Q: The target is the DUF2513 domain-containing protein from Staphylococcaceae: MKLNHDLVREVLLEIEEMKQFGEPLYNHDFKESKVFNIYKRDDILYTLQKLHEAGFISWTPNWASGKLITYAINDITWNGHQFLDDVRGDIVWEETKKHASKLGSVSIPVLQTVASSFINGTLGLS
The starting binder is: SIVLETERLIAALQETVDSARKYGFYELAAEAQADLEALKEEAKEVIASGEQSLFDKFESKVLDVMVDVADNGSKEVIQEIVIIENKYLNQ

Modelled complex:
């Protein structure tokens, strides 16, 4: 299964919009997010798992025989917020995707590195 | 064994349906109950055959119904399903 970079950004945006402090998003809550109108369930859940592995969200999945039955999205982490802030703007995001496509990279850490580098260079902070 | 695991899956799904009904999700429970009744017939074929491939397909169908109940239920239904998973599925 291939990671969809636009879905990475969109999932984080939806969690930020829907999530209240101290209130997990359960299956039925997150199913109402806009991403379920556009993307397949398995692509969305795969993206959630990769965001967790990258340290950008905290979630509690419950698996049986390779199926995700129940889950709770607990929070966006500190690192997840930094990444989202870098890529929420369309200019930075389009540049990030352009470089990721040319490099053949699909990893979230590479997306983060490219986004941070563009922002620092644009502001003259390097 | 396939017999034991097939019986566990049917029990897990029955408790999942019962949880949806308990918390007032009557249409969801009715749909899931109908699926469960069809799966009980399939379970007989799985047990009689003993074939791993038939069991794997059967298991996937059972878990798909549980997913549907979790996705369309509530926090309370999901909390019950976590208990059911621990009781029957996390061995």
């Amino acid at each position: 299964m291939k990671l969809n970079h636009d879905l990475v950004r969109e999932v984080l945006l939806e969690i930020e919009e829907m999530k209240q402090f101290g209130e997990p998003l359960y299956n039925h809550d997150f199913k109402e997010s806009k991403v379920f109108n556009i993307y397949k369930r398995d692509d969305i859940l795969y993206t959630l798992q990769k965001l967790h592995e990258a340290g950008f969200i905290s979630w509690t999945p419950n698996w049986a025989s390779g199926k995700l039955i129940t889950y709770a999205i607990n929070d966006i982490t500190w690192n997840g917020h930094q990444f989202l802030d870098d890529v929420r703007g369309d200019i930075v995001w389009e540049e990030t995707k352009k470089h990721a496509s040319k490099l053949g990279s699909v990893s979230i850490p590479v997306l983060q590195t490219v986004a941070s580098s563009f922002i620092n260079g644009t502001l003259g902070l390097s | 064994s396939i017999v034991l695991e097939t019986e566990r899956l049917i029990a897990a799904l029955q408790e999942t349906v019962d949880s949806a009904r308990k918390y007032g999700f009557y249409e969801l429970a009715a749909e899931a109950q109908a699926d469960l009744e069809a799966l009980k017939e399939e379970a007989k074929e799985v047990i009689a055959s003993g074939e791993q491939s038939l069991f794997d397909k059967f298991e996937s169908k059972v878990l798909d119904v549980m997913v549907d109940v979790a996705d369309n239920g509530s926090k309370e239904v999901i909390q019950e399903i976590v208990i059911i998973e621990n009781k029957y599925l996390n061995q």
Every structure and every outcome discussed here is computed by a model, not measured in an experiment.
Round 1 is a single mutation, F25L. F25 sits in a loop of the binder and has no steady contact with the target. In what direction, if any, would F25L move predicted binding?

A: Upward, by a plain margin, so F25L joins the parent sequence. L25 doesn't touch the target either. The one contact gained is elsewhere: the binder's A70, on helix 3, now rests against the target's N27. The contacts don't explain how a loop residue away from the interface brings this about, so the reason stays open.

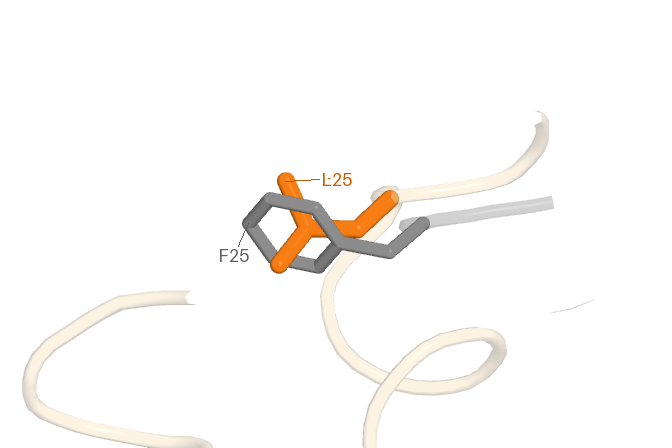
Close-up of F25L, with the old side chain in gray and the new one in orange; the target's residues would be blue, but none is close enough to be drawn. The close-ups each come from a single predicted structure, whose polar contacts are dashed; a bond that most other predictions lack is treated as absent in the text.

Q: Round 2 is L89A, made on the parent sequence with F25L. L89 lies in the loop near the binder's C-terminus, where it sits against the target's A64. Would it be possible to tell me how predicted binding shifts, if at all?

A: It doesn't shift noticeably, and the parent sequence stays as it is. A89 has no steady contact with the target, and two other contacts go as well: V67 with the target's R41, and E85 with the target's I69. Alanine is much smaller than leucine, which fits the loss at A64. Since the prediction hardly moves, the leucine's contact is probably worth little here.

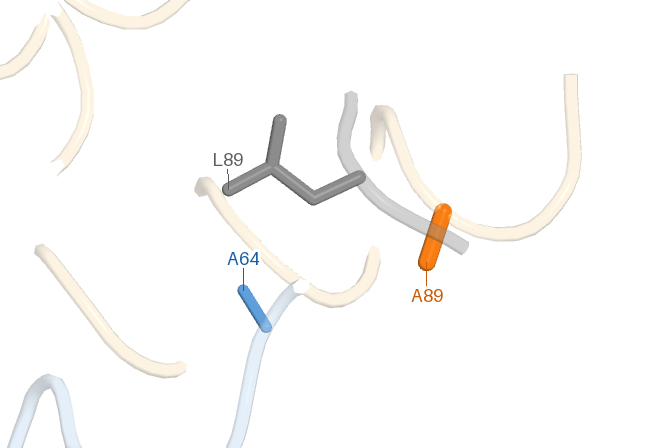
Close-up of L89A, with the target's A64.

Q: Round 3 pairs D64T with Q91I. D64, on helix 3, forms a salt bridge with the target's K67. Q91, in the C-terminal loop, only grazes the target's W63, A64 and S65. Is there any predicted binding penalty?

A: Yes, a large one, and the parent sequence is unchanged. The model finds no placement it trusts for this variant, so there are no new contacts to read. Charge is a likely factor: threonine is neutral and can't form a salt bridge with lysine. The two mutations come together, though, so the share of each is unknown.

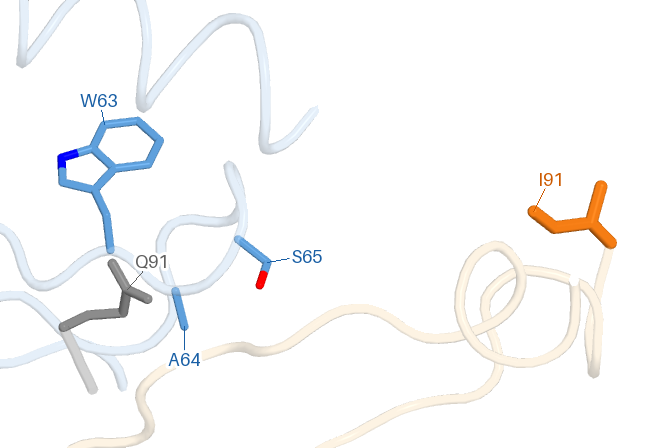
Close-up of Q91I, laid onto the earlier design's pose, with the target's W63, A64 and S65.

Q: Round 4 pairs D71N with Q91V. D71, on helix 3, hydrogen-bonds to the target's N27 and forms a salt bridge with its R41. Q91 again has only its slight contact with W63, A64 and S65. In what direction, if any, does predicted binding move?

A: Downward, and by a lot. The parent sequence stands. Again the predicted position of the binder is too uncertain to give contacts. Asparagine is close to aspartate in size but has no negative charge, so losing the attraction to R41 is a plausible cause. Q91V may contribute too.

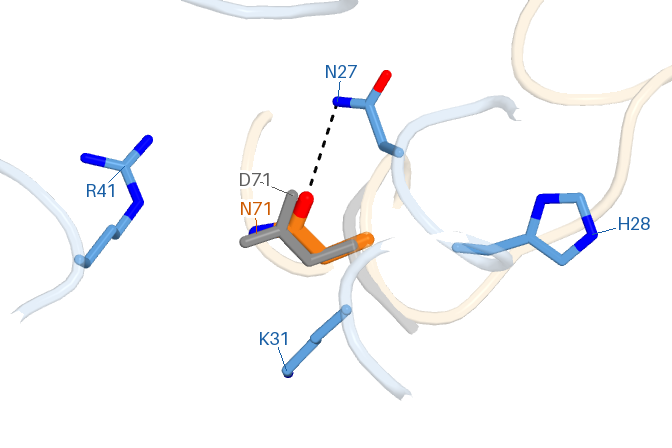
Close-up of D71N, with the target's N27, H28, K31 and R41.

Q: Round 5 pairs A70V with G73M. A70, on helix 3, rests against the target's N27, and G73, in the loop between helices 3 and 4, just brushes the target's H28. How does predicted binding shift, if at all?

A: It shifts sharply downward, and the parent sequence is kept. The variant has no dependable pose, so its contacts are unknown. Both new side chains are larger than the ones they replace, and crowding near N27 and H28 is a reasonable guess. Nothing here separates one mutation from the other.

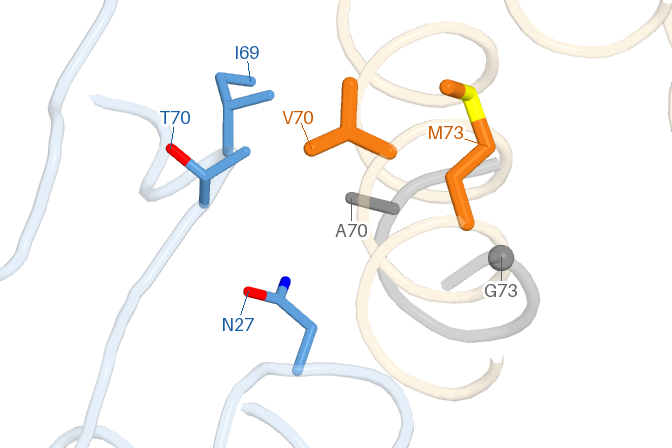
Close-up of A70V and G73M, laid onto the earlier design's pose, with the target's N27, I69 and T70.

Q: Round 6 pairs D64Q with K75I. D64 holds its salt bridge with the target's K67, while K75, on helix 4, lies against the target's Y26. Does the pair carry a predicted binding penalty?

A: Yes, a plain one, though not among the largest, and the parent sequence doesn't change. This time the contacts can be read. Q64 still reaches K67, but through a hydrogen bond, and I75 still lies against Y26. The likely weakness is at K67, where a neutral side chain replaces one of opposite charge. K75I could also matter.

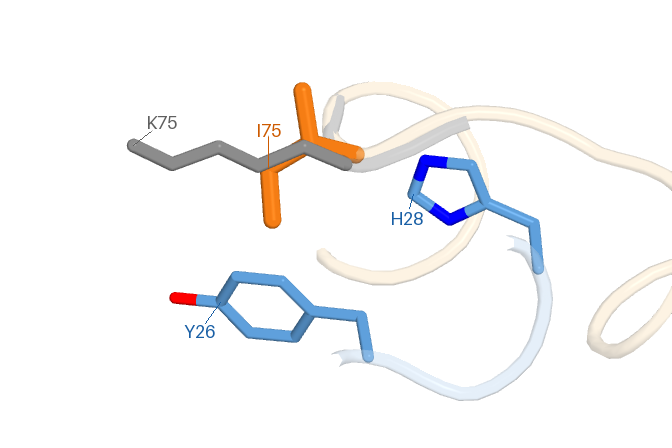
Close-up of K75I, with the target's Y26 and H28.

Q: Round 7 pairs D71S with G73T. D71 has its hydrogen bond to the target's N27 and its salt bridge with R41; G73 makes slight contact with H28. In what direction, if any, would this move predicted binding?

A: Far downward, so the parent sequence remains. The model can't place this variant with confidence. Serine is shorter than aspartate and uncharged, so it can't replace the salt bridge with R41, which probably hurts. G73T changes alongside it and can't be ruled out as a cause.

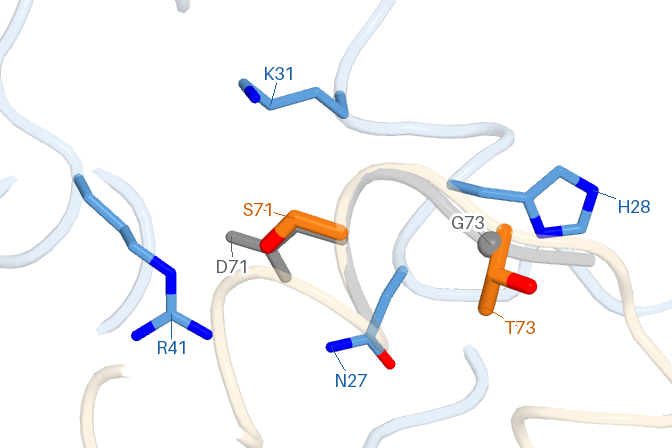
Close-up of D71S and G73T, laid onto the earlier design's pose, with the target's N27, H28, K31 and R41.

Q: Round 8 pairs E85M with L89N. E85, on helix 4, sits against the target's I69, and L89 sits against A64. Would it be possible to tell me how predicted binding shifts?

A: It shifts upward by a plain margin, and both mutations enter the parent sequence. M85 touches the target's N62 as well as I69, while N89 has no steady contact. V67 also loses its contact with R41. Methionine is uncharged and hydrophobic, so it probably suits I69 better than glutamate does. Still, the gain belongs to the pair, as neither mutation is tested alone.

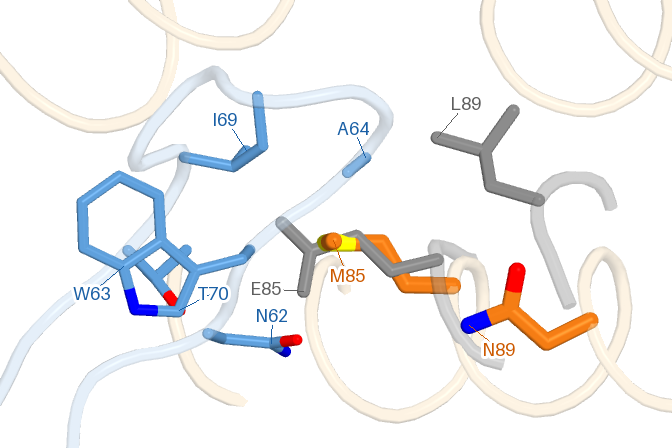
Close-up of E85M and L89N, with the target's N62, W63, A64, I69 and T70.

Q: Round 9 pairs I78Y with N89L, which restores the starting residue at 89. I78, on helix 4, packs against the target's Y26, N27 and T70. N89 has no steady contact. Any predicted binding penalty?

A: None; the pair is a bonus, by a plain margin, and both mutations are carried forward. Y78 keeps Y26 and T70, gives up N27, and adds the target's Y71 and A72. L89 only skims A64, and S60 loses its hydrogen bond to K67. Tyrosine's broad aromatic ring likely suits a surface that includes Y26 and Y71, though N89L shares the credit.

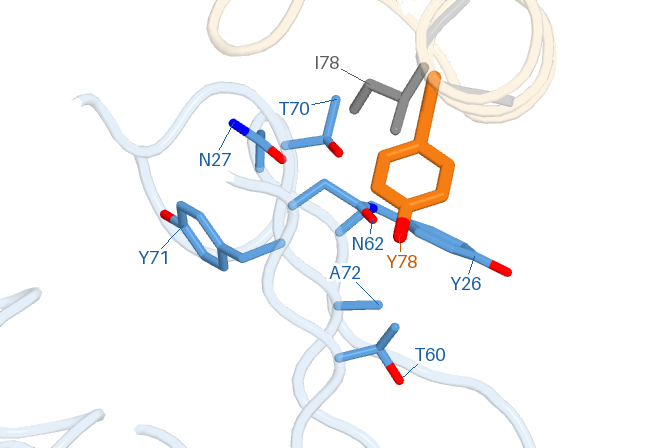
Close-up of I78Y, with the target's Y26, N27, T60, N62, T70, Y71 and A72.

Q: Round 10 pairs K75I with Y78I. In the parent sequence, K75 now forms a salt bridge with the target's E23 besides touching Y26, and Y78 covers Y26, T70, Y71 and A72. In what direction does predicted binding move, if any?

A: Downward, plainly, and the parent sequence holds. I75 keeps Y26 but can't pair with E23. I78 touches Y26, N27, H28 and T70, and no longer Y71 or A72. Elsewhere V82 gains T70 and A70 loses N27. The missing charge and the missing aromatic ring are both plausible causes, and the pair doesn't say which weighs more.

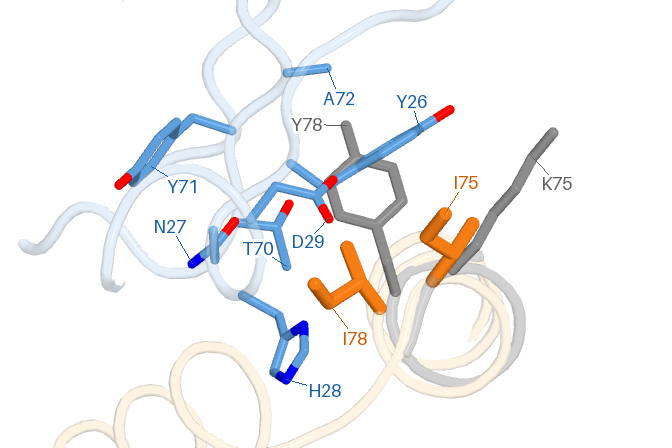
Close-up of K75I and Y78I, with the target's Y26, N27, H28, D29, T70, Y71 and A72.

Q: Round 11 is I81L alone. I81, on helix 4, sits against the target's T70. How does predicted binding shift, if at all?

A: It stays about where it is, and the parent sequence keeps I81. L81 makes the same contact with T70. Isoleucine and leucine are equal in size and both hydrophobic, which probably explains why the swap matters so little.

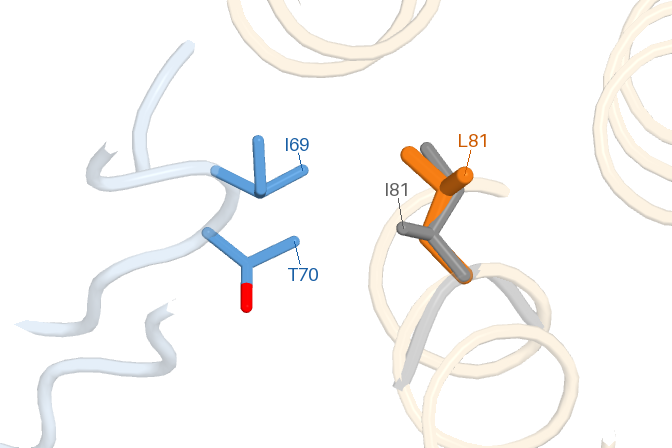
Close-up of I81L, with the target's I69 and T70.

Q: Round 12 pairs K75V with Y78T. K75 has its salt bridge with the target's E23 and its contact with Y26; Y78 spans Y26, T70, Y71 and A72. Is there a predicted binding penalty?

A: Yes, a heavy one, and the parent sequence is untouched. V75 still meets Y26 but has no charge to offer E23. T78 keeps only T70. Threonine is small and has no ring, so the lost coverage at 78 is a likely part of the problem, with K75V possibly adding to it.

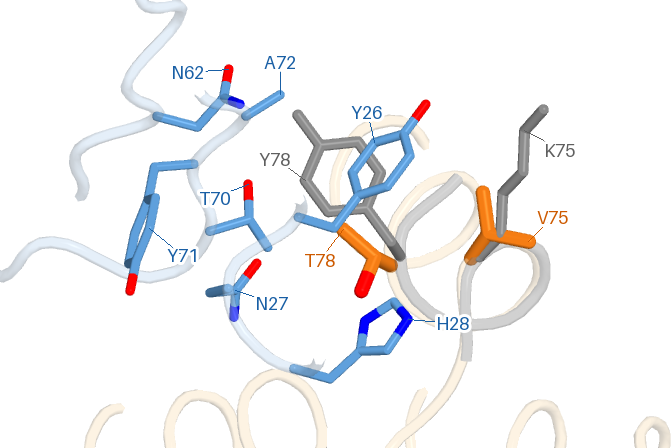
Close-up of K75V and Y78T, with the target's Y26, N27, H28, N62, T70, Y71 and A72.

Q: Round 13 pairs D71H with L89R. D71 hydrogen-bonds to the target's N27, touches K31 and forms a salt bridge with R41. L89 has only a slight contact with A64. In what direction, if any, does predicted binding go?

A: Strongly downward, leaving the parent sequence in place. No trustworthy pose comes out, so the new contacts are unknown. Histidine lacks aspartate's negative charge, a poor exchange beside K31 and R41. L89R is a second change, and its effect can't be separated.

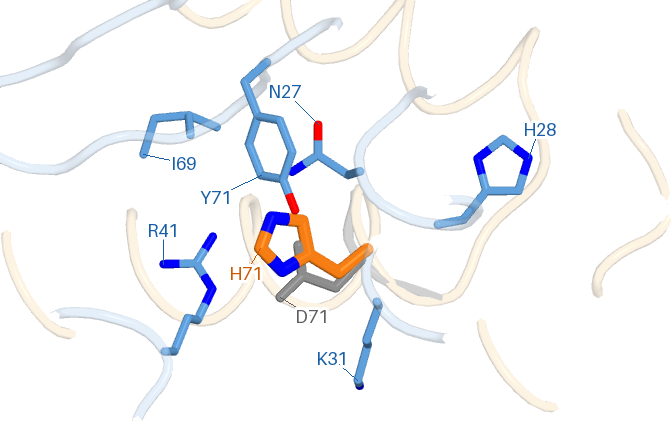
Close-up of D71H, laid onto the earlier design's pose, with the target's N27, H28, K31, R41, I69 and Y71.

Q: Round 14 pairs E5K with Y78I. E5, on helix 1, has no steady contact with the target, while Y78 touches Y26, T70, Y71 and A72. How would predicted binding shift?

A: It drops a long way, and the parent sequence stays. K5 doesn't touch the target either. I78 keeps Y26 and T70 but loses Y71 and A72, as expected for a side chain without the ring. V67 also loses K67, and A70 loses N27. The contacts give E5K no clear role, but they don't clear it of blame.

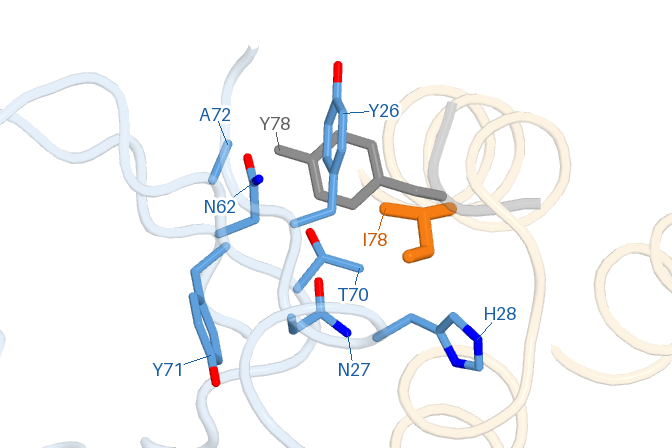
Close-up of Y78I, with the target's Y26, N27, H28, N62, T70, Y71 and A72.

Q: Round 15 is V67L alone. V67, on helix 3, packs against the target's K67 and I69. Any predicted binding penalty?

A: Yes, a large one, and here a single mutation accounts for it. The parent sequence keeps V67. The model offers no reliable pose, so the contacts can't show what fails. Leucine is just as hydrophobic in character but larger, so a tight fit at this spot is the likeliest reading.

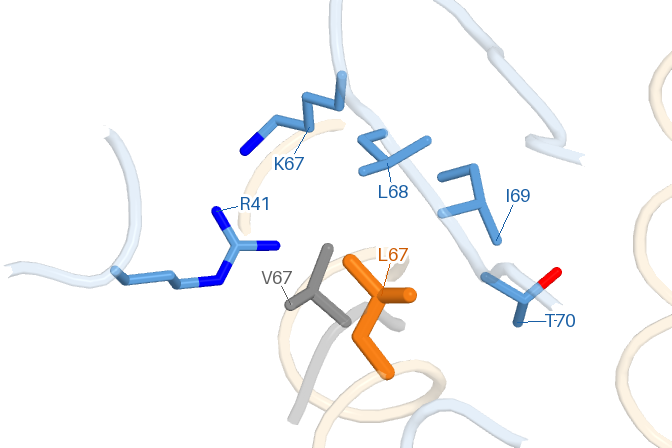
Close-up of V67L, with the target's R41, K67, L68, I69 and T70.

Q: Round 16 pairs S60Y with L63W, both on helix 3. S60 barely reaches the target's K67, and L63 packs against A64, K67 and I69. In what direction, if any, does predicted binding move?

A: Well downward, so the parent sequence is retained. Yet Y60 gains a hydrogen bond and packing with K67, and W63 keeps all three of L63's contacts. The only listed loss is Y78's contact with A72. The contacts don't account for so large a drop; two much bulkier side chains may simply fit badly.

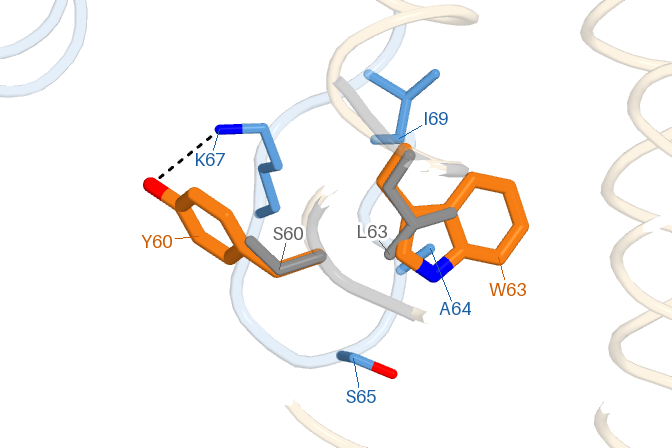
Close-up of S60Y and L63W, with the target's A64, S65, K67 and I69.

Q: Round 17 pairs G73S with K75S. G73 lightly touches the target's H28, and K75 has its salt bridge with E23 and its contact with Y26. How does predicted binding shift, if at all?

A: It shifts plainly downward, and the parent sequence is kept. S73 touches H28 as lightly as before. S75 has only faint contact with Y26 and H28, and none with E23. A70 loses N27, and Y78 loses A72. Serine is short and uncharged, so the loss at 75 is a likely cause, though G73S may play a part.

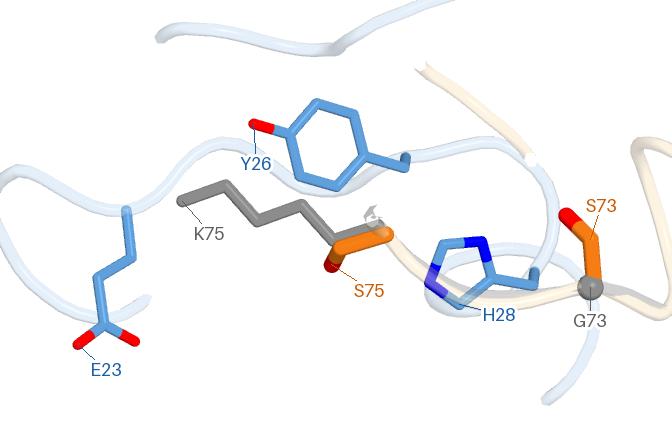
Close-up of G73S and K75S, with the target's E23, Y26 and H28.

Q: Round 18 pairs Y78E with Q91R. Y78 lies across the target's Y26, T70, Y71 and A72, and Q91 now packs against W63. Any predicted binding penalty?

A: Yes, a severe one, and the parent sequence doesn't change. The binder's placement is too uncertain to read contacts from. Glutamate is charged and has no ring, so it is a poor stand-in for tyrosine on this surface. Q91R could contribute as well.

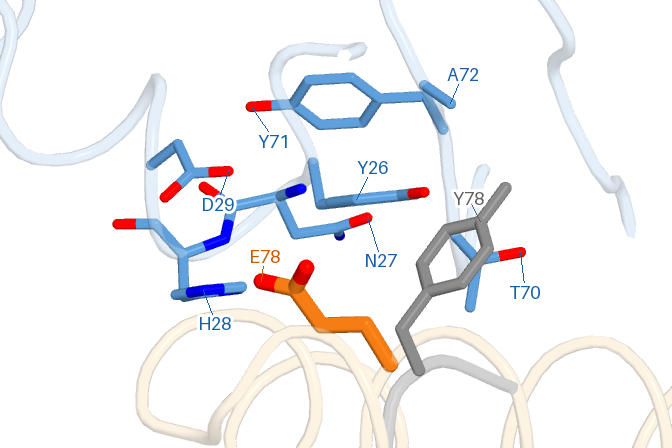
Close-up of Y78E, laid onto the earlier design's pose, with the target's Y26, N27, H28, D29, T70, Y71 and A72.

Q: Which sequence is the overall best, then?

A: The parent sequence from round 9. It differs from the start by F25L, I78Y and E85M, with leucine back at 89, and its predicted binding is far better than the starting design's.
Final design: SIVLETERLIAALQETVDSARKYGLYELAAEAQADLEALKEEAKEVIASGEQSLFDKFESKVLDVMVDVADNGSKEVYQEIVIIMNKYLNQ

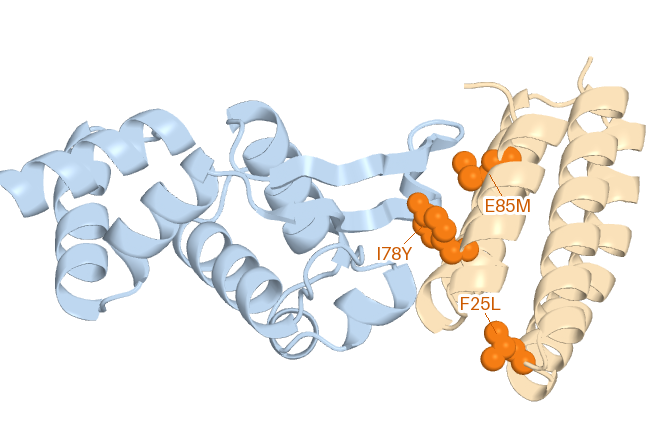
The whole final complex, with the target in pale blue, the binder in pale orange and the side chains that differ from the start as orange spheres.

Q: What does this target want from a binder?

A: The predictions favor negative charge on helix 3, facing the target's basic residues: D71 toward K31 and R41, and D64 toward K67. Every neutral replacement tried at either position loses, though always alongside another mutation. Between them, V67 should stay compact, since leucine alone is costly. L63 covers A64, K67 and I69, and the one attempt at something bulkier, made together with S60Y, fares badly.

On helix 4, they favor a broad aromatic side chain at 78, against Y26, T70, Y71 and A72; isoleucine, threonine and glutamate all sit in losing pairs. At 75, a long, positively charged side chain suits E23 and Y26, and isoleucine, valine and serine all appear in losing pairs. A hydrophobic residue at 85 looks right for I69, though methionine's gain is shared with L89N. Position 81 takes isoleucine or leucine equally well.

Position 89 matters less, as alanine alone changes little. A70, G73 and Q91 are best left alone, since every pair that alters them loses, though none is tested singly. L25 helps from outside the interface, for reasons the contacts don't show. What to avoid is losing charge at 64, 71 or 75, losing the ring at 78, or adding bulk to helix 3 merely to gain contacts.